The target is the Cupin 2 conserved barrel domain-containing protein from Luteipulveratus mongoliensis.

Target sequence: MDAFSSKGFQVAGVGKFEPAHVAVLTLGPDGLIGRHPAVGEQLLVVLTGSARVSGADGATAIVSPGRAVLWHADEEHETEAGSEGLTALVVEGPFEPAPGLR

Starting nanobody binder, numbered sequentially along the chain: QVQLQESGGGLVQAGGSLRLSCAASGSISSISATGWYRQAPGKEREFVAGITYNGGTRYADSVKGRFTISRDNAKNTVYLQMNSLKPEDTAVYYCAVDRFGIIGSSGATVNGYVYWGQGTQVTVSS

Computed backbone of the complex, before any changes:
């Protein structure tokens, strides 16, 4: 068995965090993380459920599983879970976007 | 890794005042918010007050108008000024810090990046 073999997959680069602080965030149904500043560049990737997110401009967006939001350092932001709750991966730190994410 | 040292608890008569301190050390640049929670015997830990690194504050309804949270950036210390104390304020008070903004949130948890002090007892006699 070759543990390093890969077959039938696709890779899309997002960027580089160095160093990265990585956590799993869970909110219950309609849970709210109220407006607060991001310590560094912060990527929130929805794993299950949904998130209603906003940033400095106050506009809201719905983020579904497999989708993400990026907040810039010091950006005031807010996250509200949908009626099914939310599980998300959060990555934070100095961030260099992949080429082509402009 | 953030270390927290609470101080300022004690015994006070109803109507009195106390000032709690929470001094932070270690990776303090990674703190989004600092907060105070309290736990009375037989009760769940509850949010009291919080402050973000850029000065935003929030308070539980039960303490609004009586308690004031503030921060001294030069000392890396957050204070809770508790005025007009009531016997119902009797509890162990815990300082907490986080990176991802869950202090004072409803129904949020995160696996790591939340750090707690050991607590300081506040007792308000009638």
């Amino acid at each position: 068995m070759d543990a390093f073999s890969s077959k039938g997959f696709q890779v899309a680069g997002v960027g580089k965090f160095e160093p990265a602080h990585v956590a799993v965030l869970t909110l219950g149904p309609d849970g709210l993380i109220g407006r607060h500043p991001a310590v560094g560049e912060q990527l929130l990737v929805v794993l299950t459920g949904s998130a209603r997110v906003s940033g400095a401009d106050g506009a809201t967006a719905i983020v579904s599983p497999g989708r993400a939001v990026l907040w810039h350092a010091d950006e005031e932001h807010e996250t509200e879970a949908g009626s099914e709750g939310l599980t998300a991966l959060v990555v934070e730190g100095p961030f260099e976007p992949a080429p082509g994410l402009r | 890794q953030v270390q927290l040292q609470e101080s300022g608890g004690g015994l006070v008569q109803a109507g009195g005042s106390l000032r709690l301190s929470c001094a932070a050390s270690g990776s303090i640049s990674s703190i989004s918010a600092t907060g105070w929670y309290r736990q009375a015997p037989g009760k769940e830990r509850e949010f009291v007050a919080g402050i973000t690194y850029n000065g935003g504050t929030r308070y539980a309804d039960s303490v609004k108008g009586r308690f004031t949270i503030s921060r001294d950036n030069a000392k890396n210390t957050v204070y809770l000024q508790m005025n007009s104390l009531k016997p119902e304020d009797t509890a162990v008070y815990y300082c907490a810090v986080d990176r991802f903004g869950i202090i004072g949130s409803s129904g949020a948890t995160v696996n790591g990046y939340v750090y707690w002090g050991q607590g300081t007892q506040v007792t308000v006699s009638s």

All structures and outcomes here are computed predictions, with no experiment behind them.

## Round 1

Do S32I and T52K compromise predicted binding relative to the starting design, our first reference? Yes, they do.

In the reference, the binder's Ser32 (CDR1) hydrogen-bonds to the backbone of target Pro37, while its Thr52 (CDR2) rests against target His36 and Pro37. Isoleucine lacks the hydroxyl and lysine may crowd the site. Either could explain why the variant cannot be placed reliably.

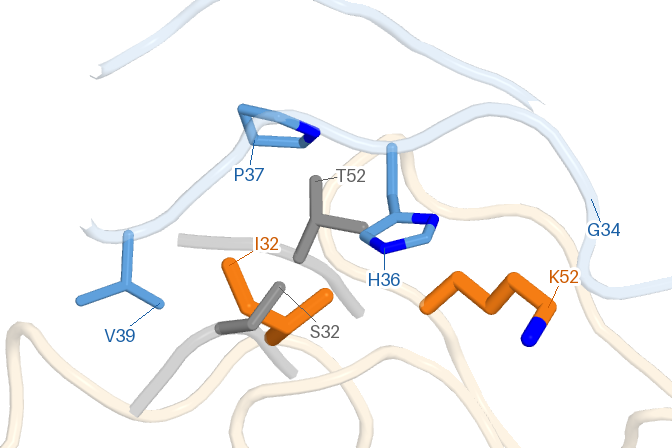
S32I and T52K near target His36 and Pro37, with old side chains gray, new ones orange and target residues blue. Dashes in these pictures mark polar contacts in a single prediction; the description keeps to bonds found in a majority of the models.

## Round 2

Weaker or stronger in the prediction: the binder with I31F? Weaker.

Ile31, in CDR1, only grazes target Val39, yet with phenylalanine no dependable binding mode emerges. So faint a contact does not explain the loss.

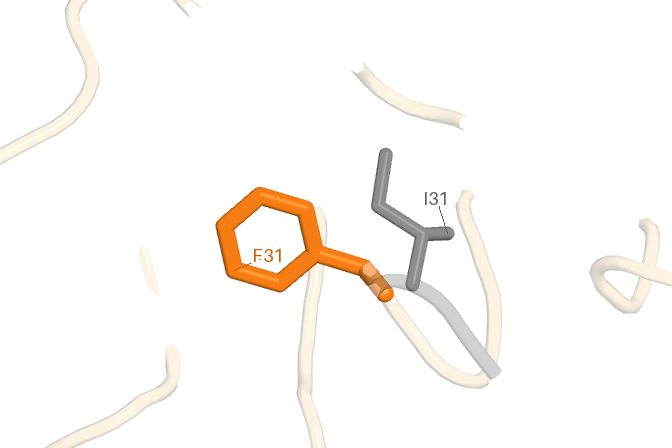
I31F, with no target residue close enough to draw.

## Round 3

Is the variant with I31M, N54R, R99H and S105L worth synthesizing for tighter binding? No, it is predicted to bind far worse.

The binder's Arg99 (CDR3) forms a salt bridge with target Glu92, hydrogen-bonds to His21 and lies against Val39. Histidine, shorter and mostly neutral, is a poor substitute. The changes also disturb Asn54's hydrogen bond to target Glu76, Ser105's packing on target Ile33 and the peripheral Ile31, so the blame cannot be assigned.

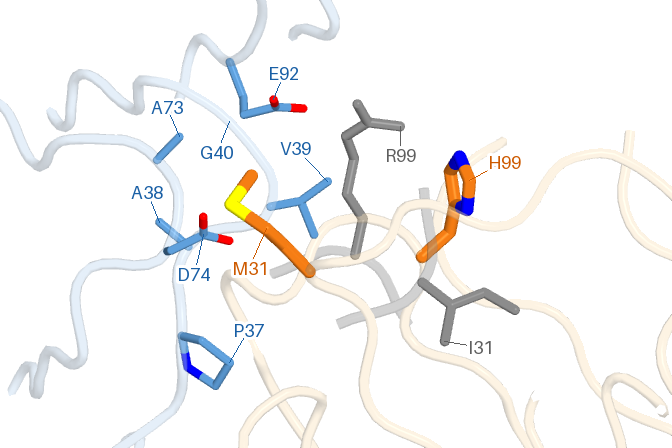
R99H and I31M near target Val39, Asp74 and Glu92.

## Round 4

With S30D, is modelled binding tightened or loosened? Loosened considerably, by the look of it.

Ser30, in CDR1, just brushes target Val39, and the variant finds no convincing fit. A negative charge may be unwelcome beside that nonpolar side chain, but the contacts establish no cause.

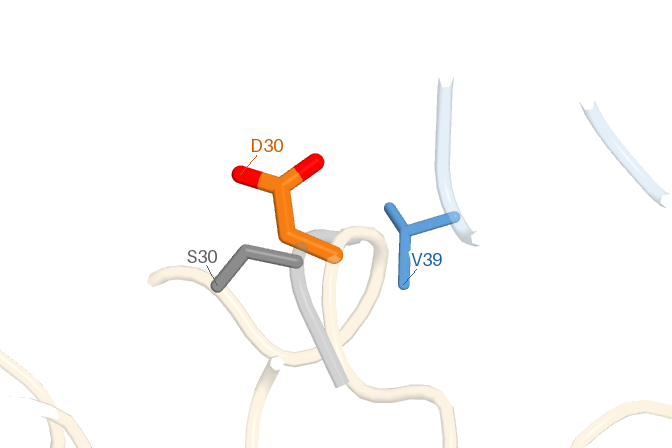
S30D beside target Val39.

## Round 5

Is predicted binding lower or higher after N54R and R99Q? Much lower.

Glutamine cannot keep Arg99's salt bridge to target Glu92. Arginine at binder position 54 might seem to suit target Glu76, but it is far longer than the asparagine that bonds there while resting on target Pro37. Either change could be responsible.

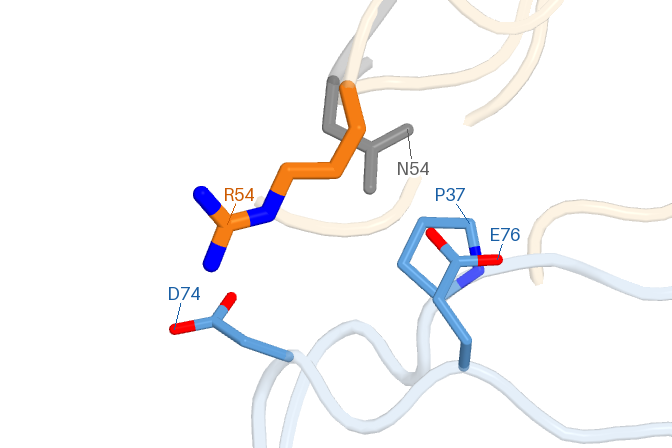
N54R near target Pro37, Asp74 and Glu76.

## Round 6

Do T109L and N111E compromise expected binding relative to the reference? Yes, severely.

Here CDR3 pairs with a target strand, backbone to backbone: Thr109 with target Thr26, and Asn111 with target Val24. Asn111 also packs against that valine and makes a further hydrogen bond to its backbone. Glutamate cannot donate a side-chain hydrogen bond as asparagine can, which may unsettle the pairing, though leucine could contribute too.

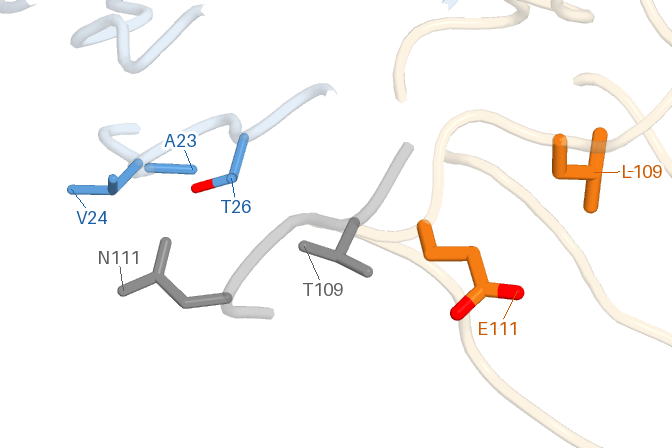
T109L and N111E along target Ala23, Val24 and Thr26.

## Round 7

Weaker or stronger, as computed: the binder with S29N and Y53S? Stronger, and this becomes the reference.

The binder's Tyr53 lies against target Pro37 and Val39 and hydrogen-bonds to Asp74 and the Ala38 backbone. Serine gives all this up for a light touch on Pro37. Binder residue 29 skims target Val39 before and after. The contacts do not explain the gain, but they show that the tyrosine's interactions are dispensable.

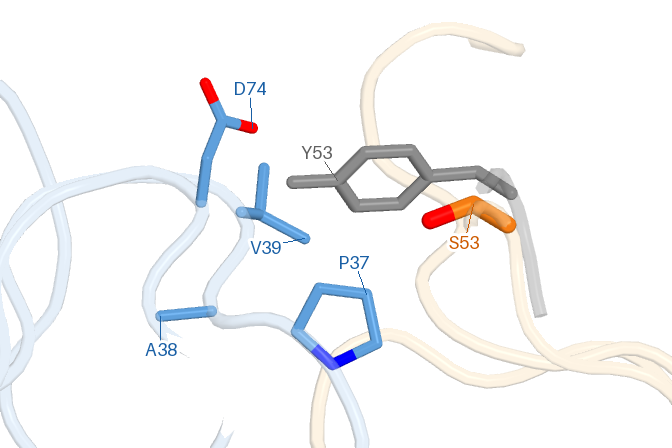
Y53S near target Pro37, Ala38, Val39 and Asp74.

## Round 8

Is the variant with S30Y, I31F, S32T and T109S worth making for tighter binding? Likely yes: predicted binding improves, and all four changes join the reference.

The binder's Thr32 keeps the hydrogen bond to the target Pro37 backbone and adds packing against His36, plausibly through its extra methyl group. Tyr30 lightly touches target His21 as well as Val39, Phe31 stays peripheral, and Ser109 preserves the pairing with target Thr26. Elsewhere, binder Gly107 regains a backbone bond to target Gly28, while Ser106 loses one of its bonds to target Leu32.

No single change can take the credit. I31F hurts alone in round 2, so its effect either depends on context or is outweighed here.

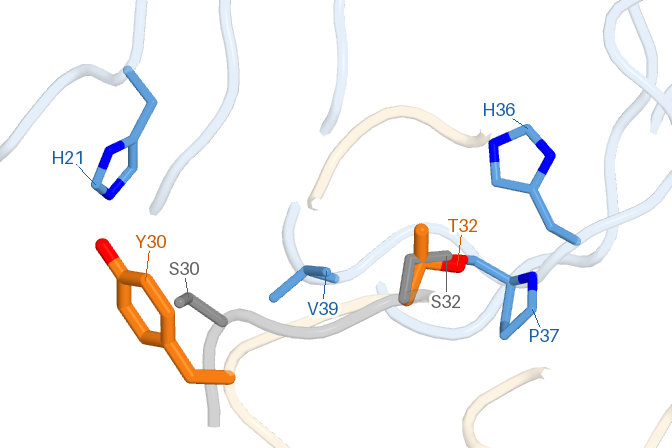
S32T and S30Y near target His21, His36, Pro37 and Val39.

## Round 9

With Y30S, R99N, S109N and V110A, is predicted binding tightened or loosened? Greatly loosened, it appears.

Asparagine at binder position 99 forfeits the salt bridge to target Glu92, and alanine trims the side chain that Val110 sets against target Leu25. Both are plausible costs, but they cannot be separated from losing Tyr30's faint contacts or altering the strand-pairing Ser109.

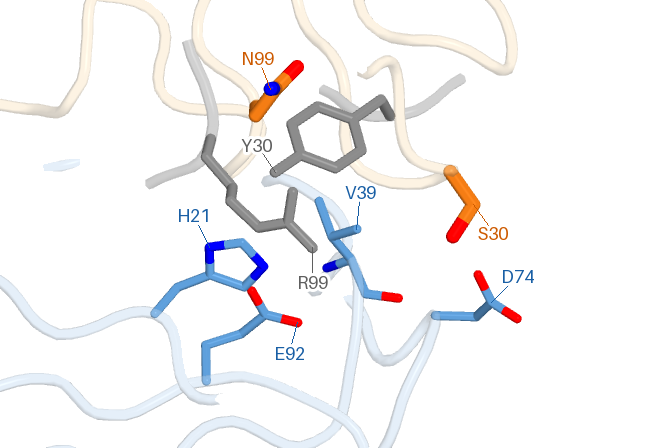
R99N and Y30S near target His21, Val39 and Glu92.

## Round 10

Is computed binding lower or higher after G101M and Y113L? Far lower.

The binder's Gly101 sits just within reach of target Ile33 and His36, where methionine may not fit. Its Tyr113 covers target His21 and Ala23 and hydrogen-bonds to the Val22 backbone, and leucine offers neither the ring nor the hydroxyl. Either change could undo the CDR3 fit.

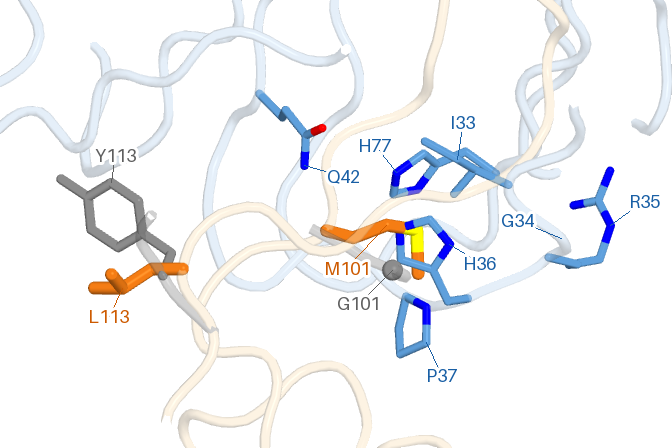
Y113L and G101M, with target Ile33, His36 and Gln42 among the residues drawn.

## Round 11

Do F31L, R99F, G101L and Y113S compromise predicted binding? Yes, heavily.

Three suspect CDR3 changes coincide: the charge facing target Glu92 disappears, bulk replaces Gly101, and the ring over target His21 and Ala23 is removed. The binder's Phe31 has little contact to lose, though earlier rounds warn against assuming that such positions are harmless.

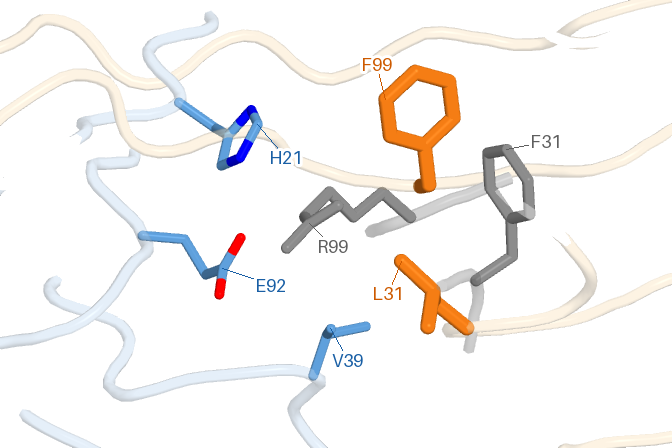
R99F and F31L near target His21, Val39 and Glu92.

## Round 12

Weaker or stronger in the model: the binder with T32M, T52V, S53A and S109I? Much weaker.

Every change removes a hydroxyl. The clearest likely cost is Thr32's hydrogen bond to the target Pro37 backbone, which methionine's side chain cannot make. Binder residues 52 and 53 also border that proline, and 109 pairs with target Thr26, so the cause remains open.

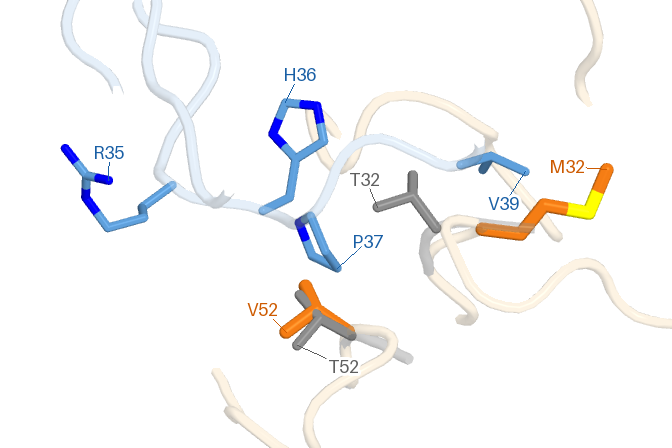
T32M and T52V near target His36 and Pro37.

## Round 13

Is the variant with S53P and N54Y worth synthesizing for tighter binding? No, it is expected to bind far worse.

The binder's Ser53 has only marginal contact with target Pro37, but proline restricts the backbone and may reshape CDR2. Tyrosine is probably too large to reproduce Asn54's fit against target Pro37 and Glu76.

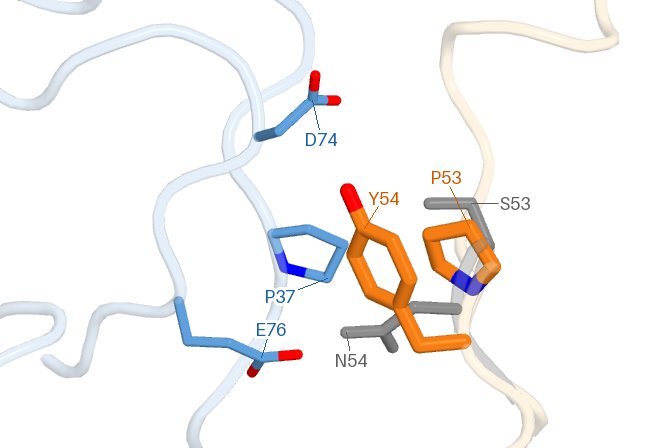
N54Y and S53P near target Pro37, Asp74 and Glu76.

## Round 14

With F31Y and S105D, is modelled binding tightened or loosened? Sharply loosened, by the look of it.

The binder's Ser105 rests on target Ile33, a hydrophobic surface that would poorly accommodate aspartate's charge. That is a reasonable suspect, although the hydroxyl added to Phe31, near target Val39, is not ruled out.

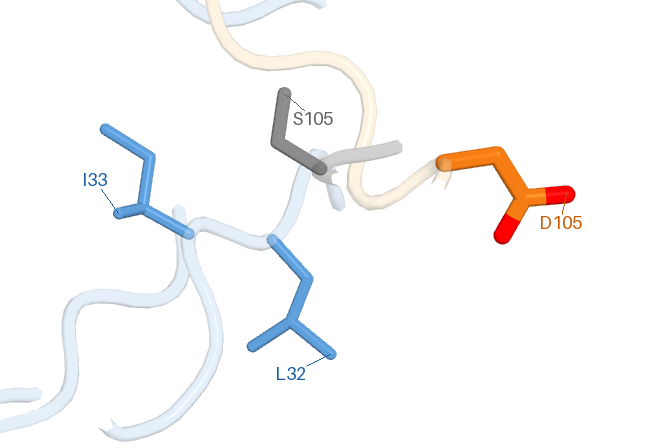
S105D beside target Leu32 and Ile33.

## Round 15

Is predicted binding lower or higher after G107K? Higher, and the change is carried into the reference.

Gly107, in CDR3, holds target Gly28 through a backbone hydrogen bond. Lysine keeps it, adds a hydrogen bond to the target Pro29 backbone and packs against Gly31. As the only change, it earns the credit. Its long side chain probably suits this glycine-rich target loop, whose backbone is easy to reach.

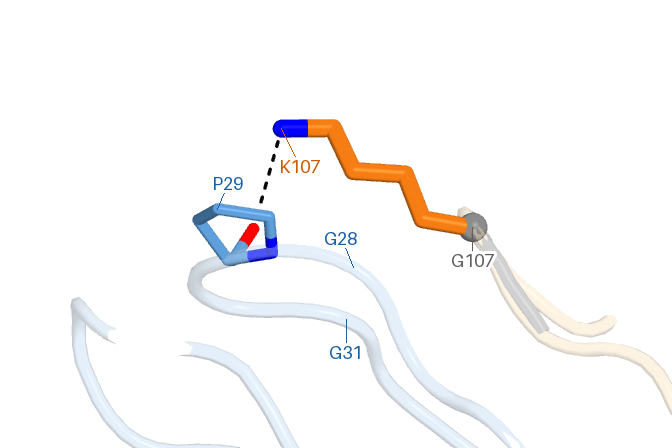
G107K beside target Gly28, Pro29 and Gly31.

## Round 16

Do T32D and S53G compromise predicted binding relative to the reference? Yes, by a wide margin.

Aspartate cannot donate the hydrogen bond that the binder's Thr32 makes to the target Pro37 backbone, and it puts a charge where a methyl group probably meets His36. Glycine at binder position 53 loses little contact but may make CDR2 too flexible. The two effects are not separated.

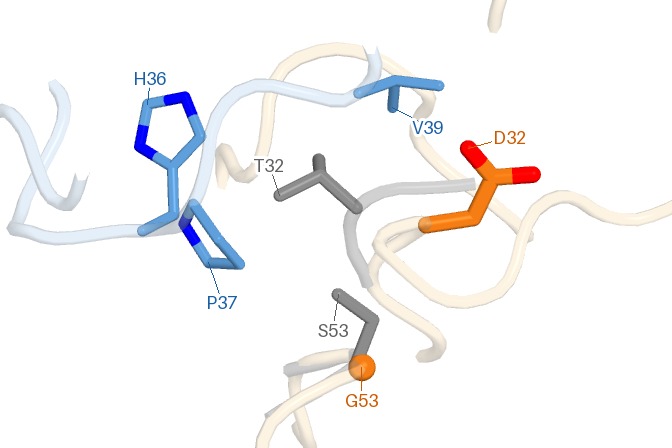
T32D and S53G near target His36, Pro37 and Val39.

## What the predictions favor

The best design is that of round 15, combining S29N, S30Y, I31F, S32T, Y53S, G107K and T109S. Its interface is modelled confidently, and it is predicted to bind far better than the start.

Its sequence: QVQLQESGGGLVQAGGSLRLSCAASGSINYFTATGWYRQAPGKEREFVAGITSNGGTRYADSVKGRFTISRDNAKNTVYLQMNSLKPEDTAVYYCAVDRFGIIGSSKASVNGYVYWGQGTQVTVSS

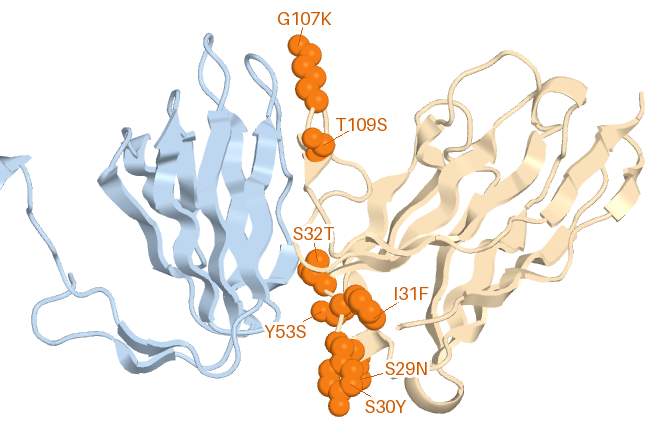
The final complex, with the target pale blue, the binder pale orange and side chains that differ from the start as orange spheres.

The predictions favor a CDR3 that pairs its backbone with target Val24, Thr26, Gly28 and Leu32. Along it, the binder does well with Asn111, serine or threonine at 109, and a lysine at 107 reaching the target's loop. Binder Val110 covers target Leu25, while Ile102, Ala108 and the small, neutral Ser105 meet target Ile33.

Arg99 supplies positive charge opposite target Glu92, and Tyr113 an aromatic ring over target His21 and Ala23. The binder's Phe100 packs against target Ala23, Gln42, Val90 and Glu92, though it is never varied. Around target His36 and Pro37, compact polar side chains are favored: serine or threonine at 32, Thr52, Ser53, and Asn54 bonding to target Glu76.

The predictions argue against aspartate at binder position 30. They also discourage replacing Arg99, Asn54 or Tyr113, enlarging Gly101, removing the hydroxyl at 32, and placing acids at 105 or 111. These latter warnings come from combined changes, so each is less certain on its own.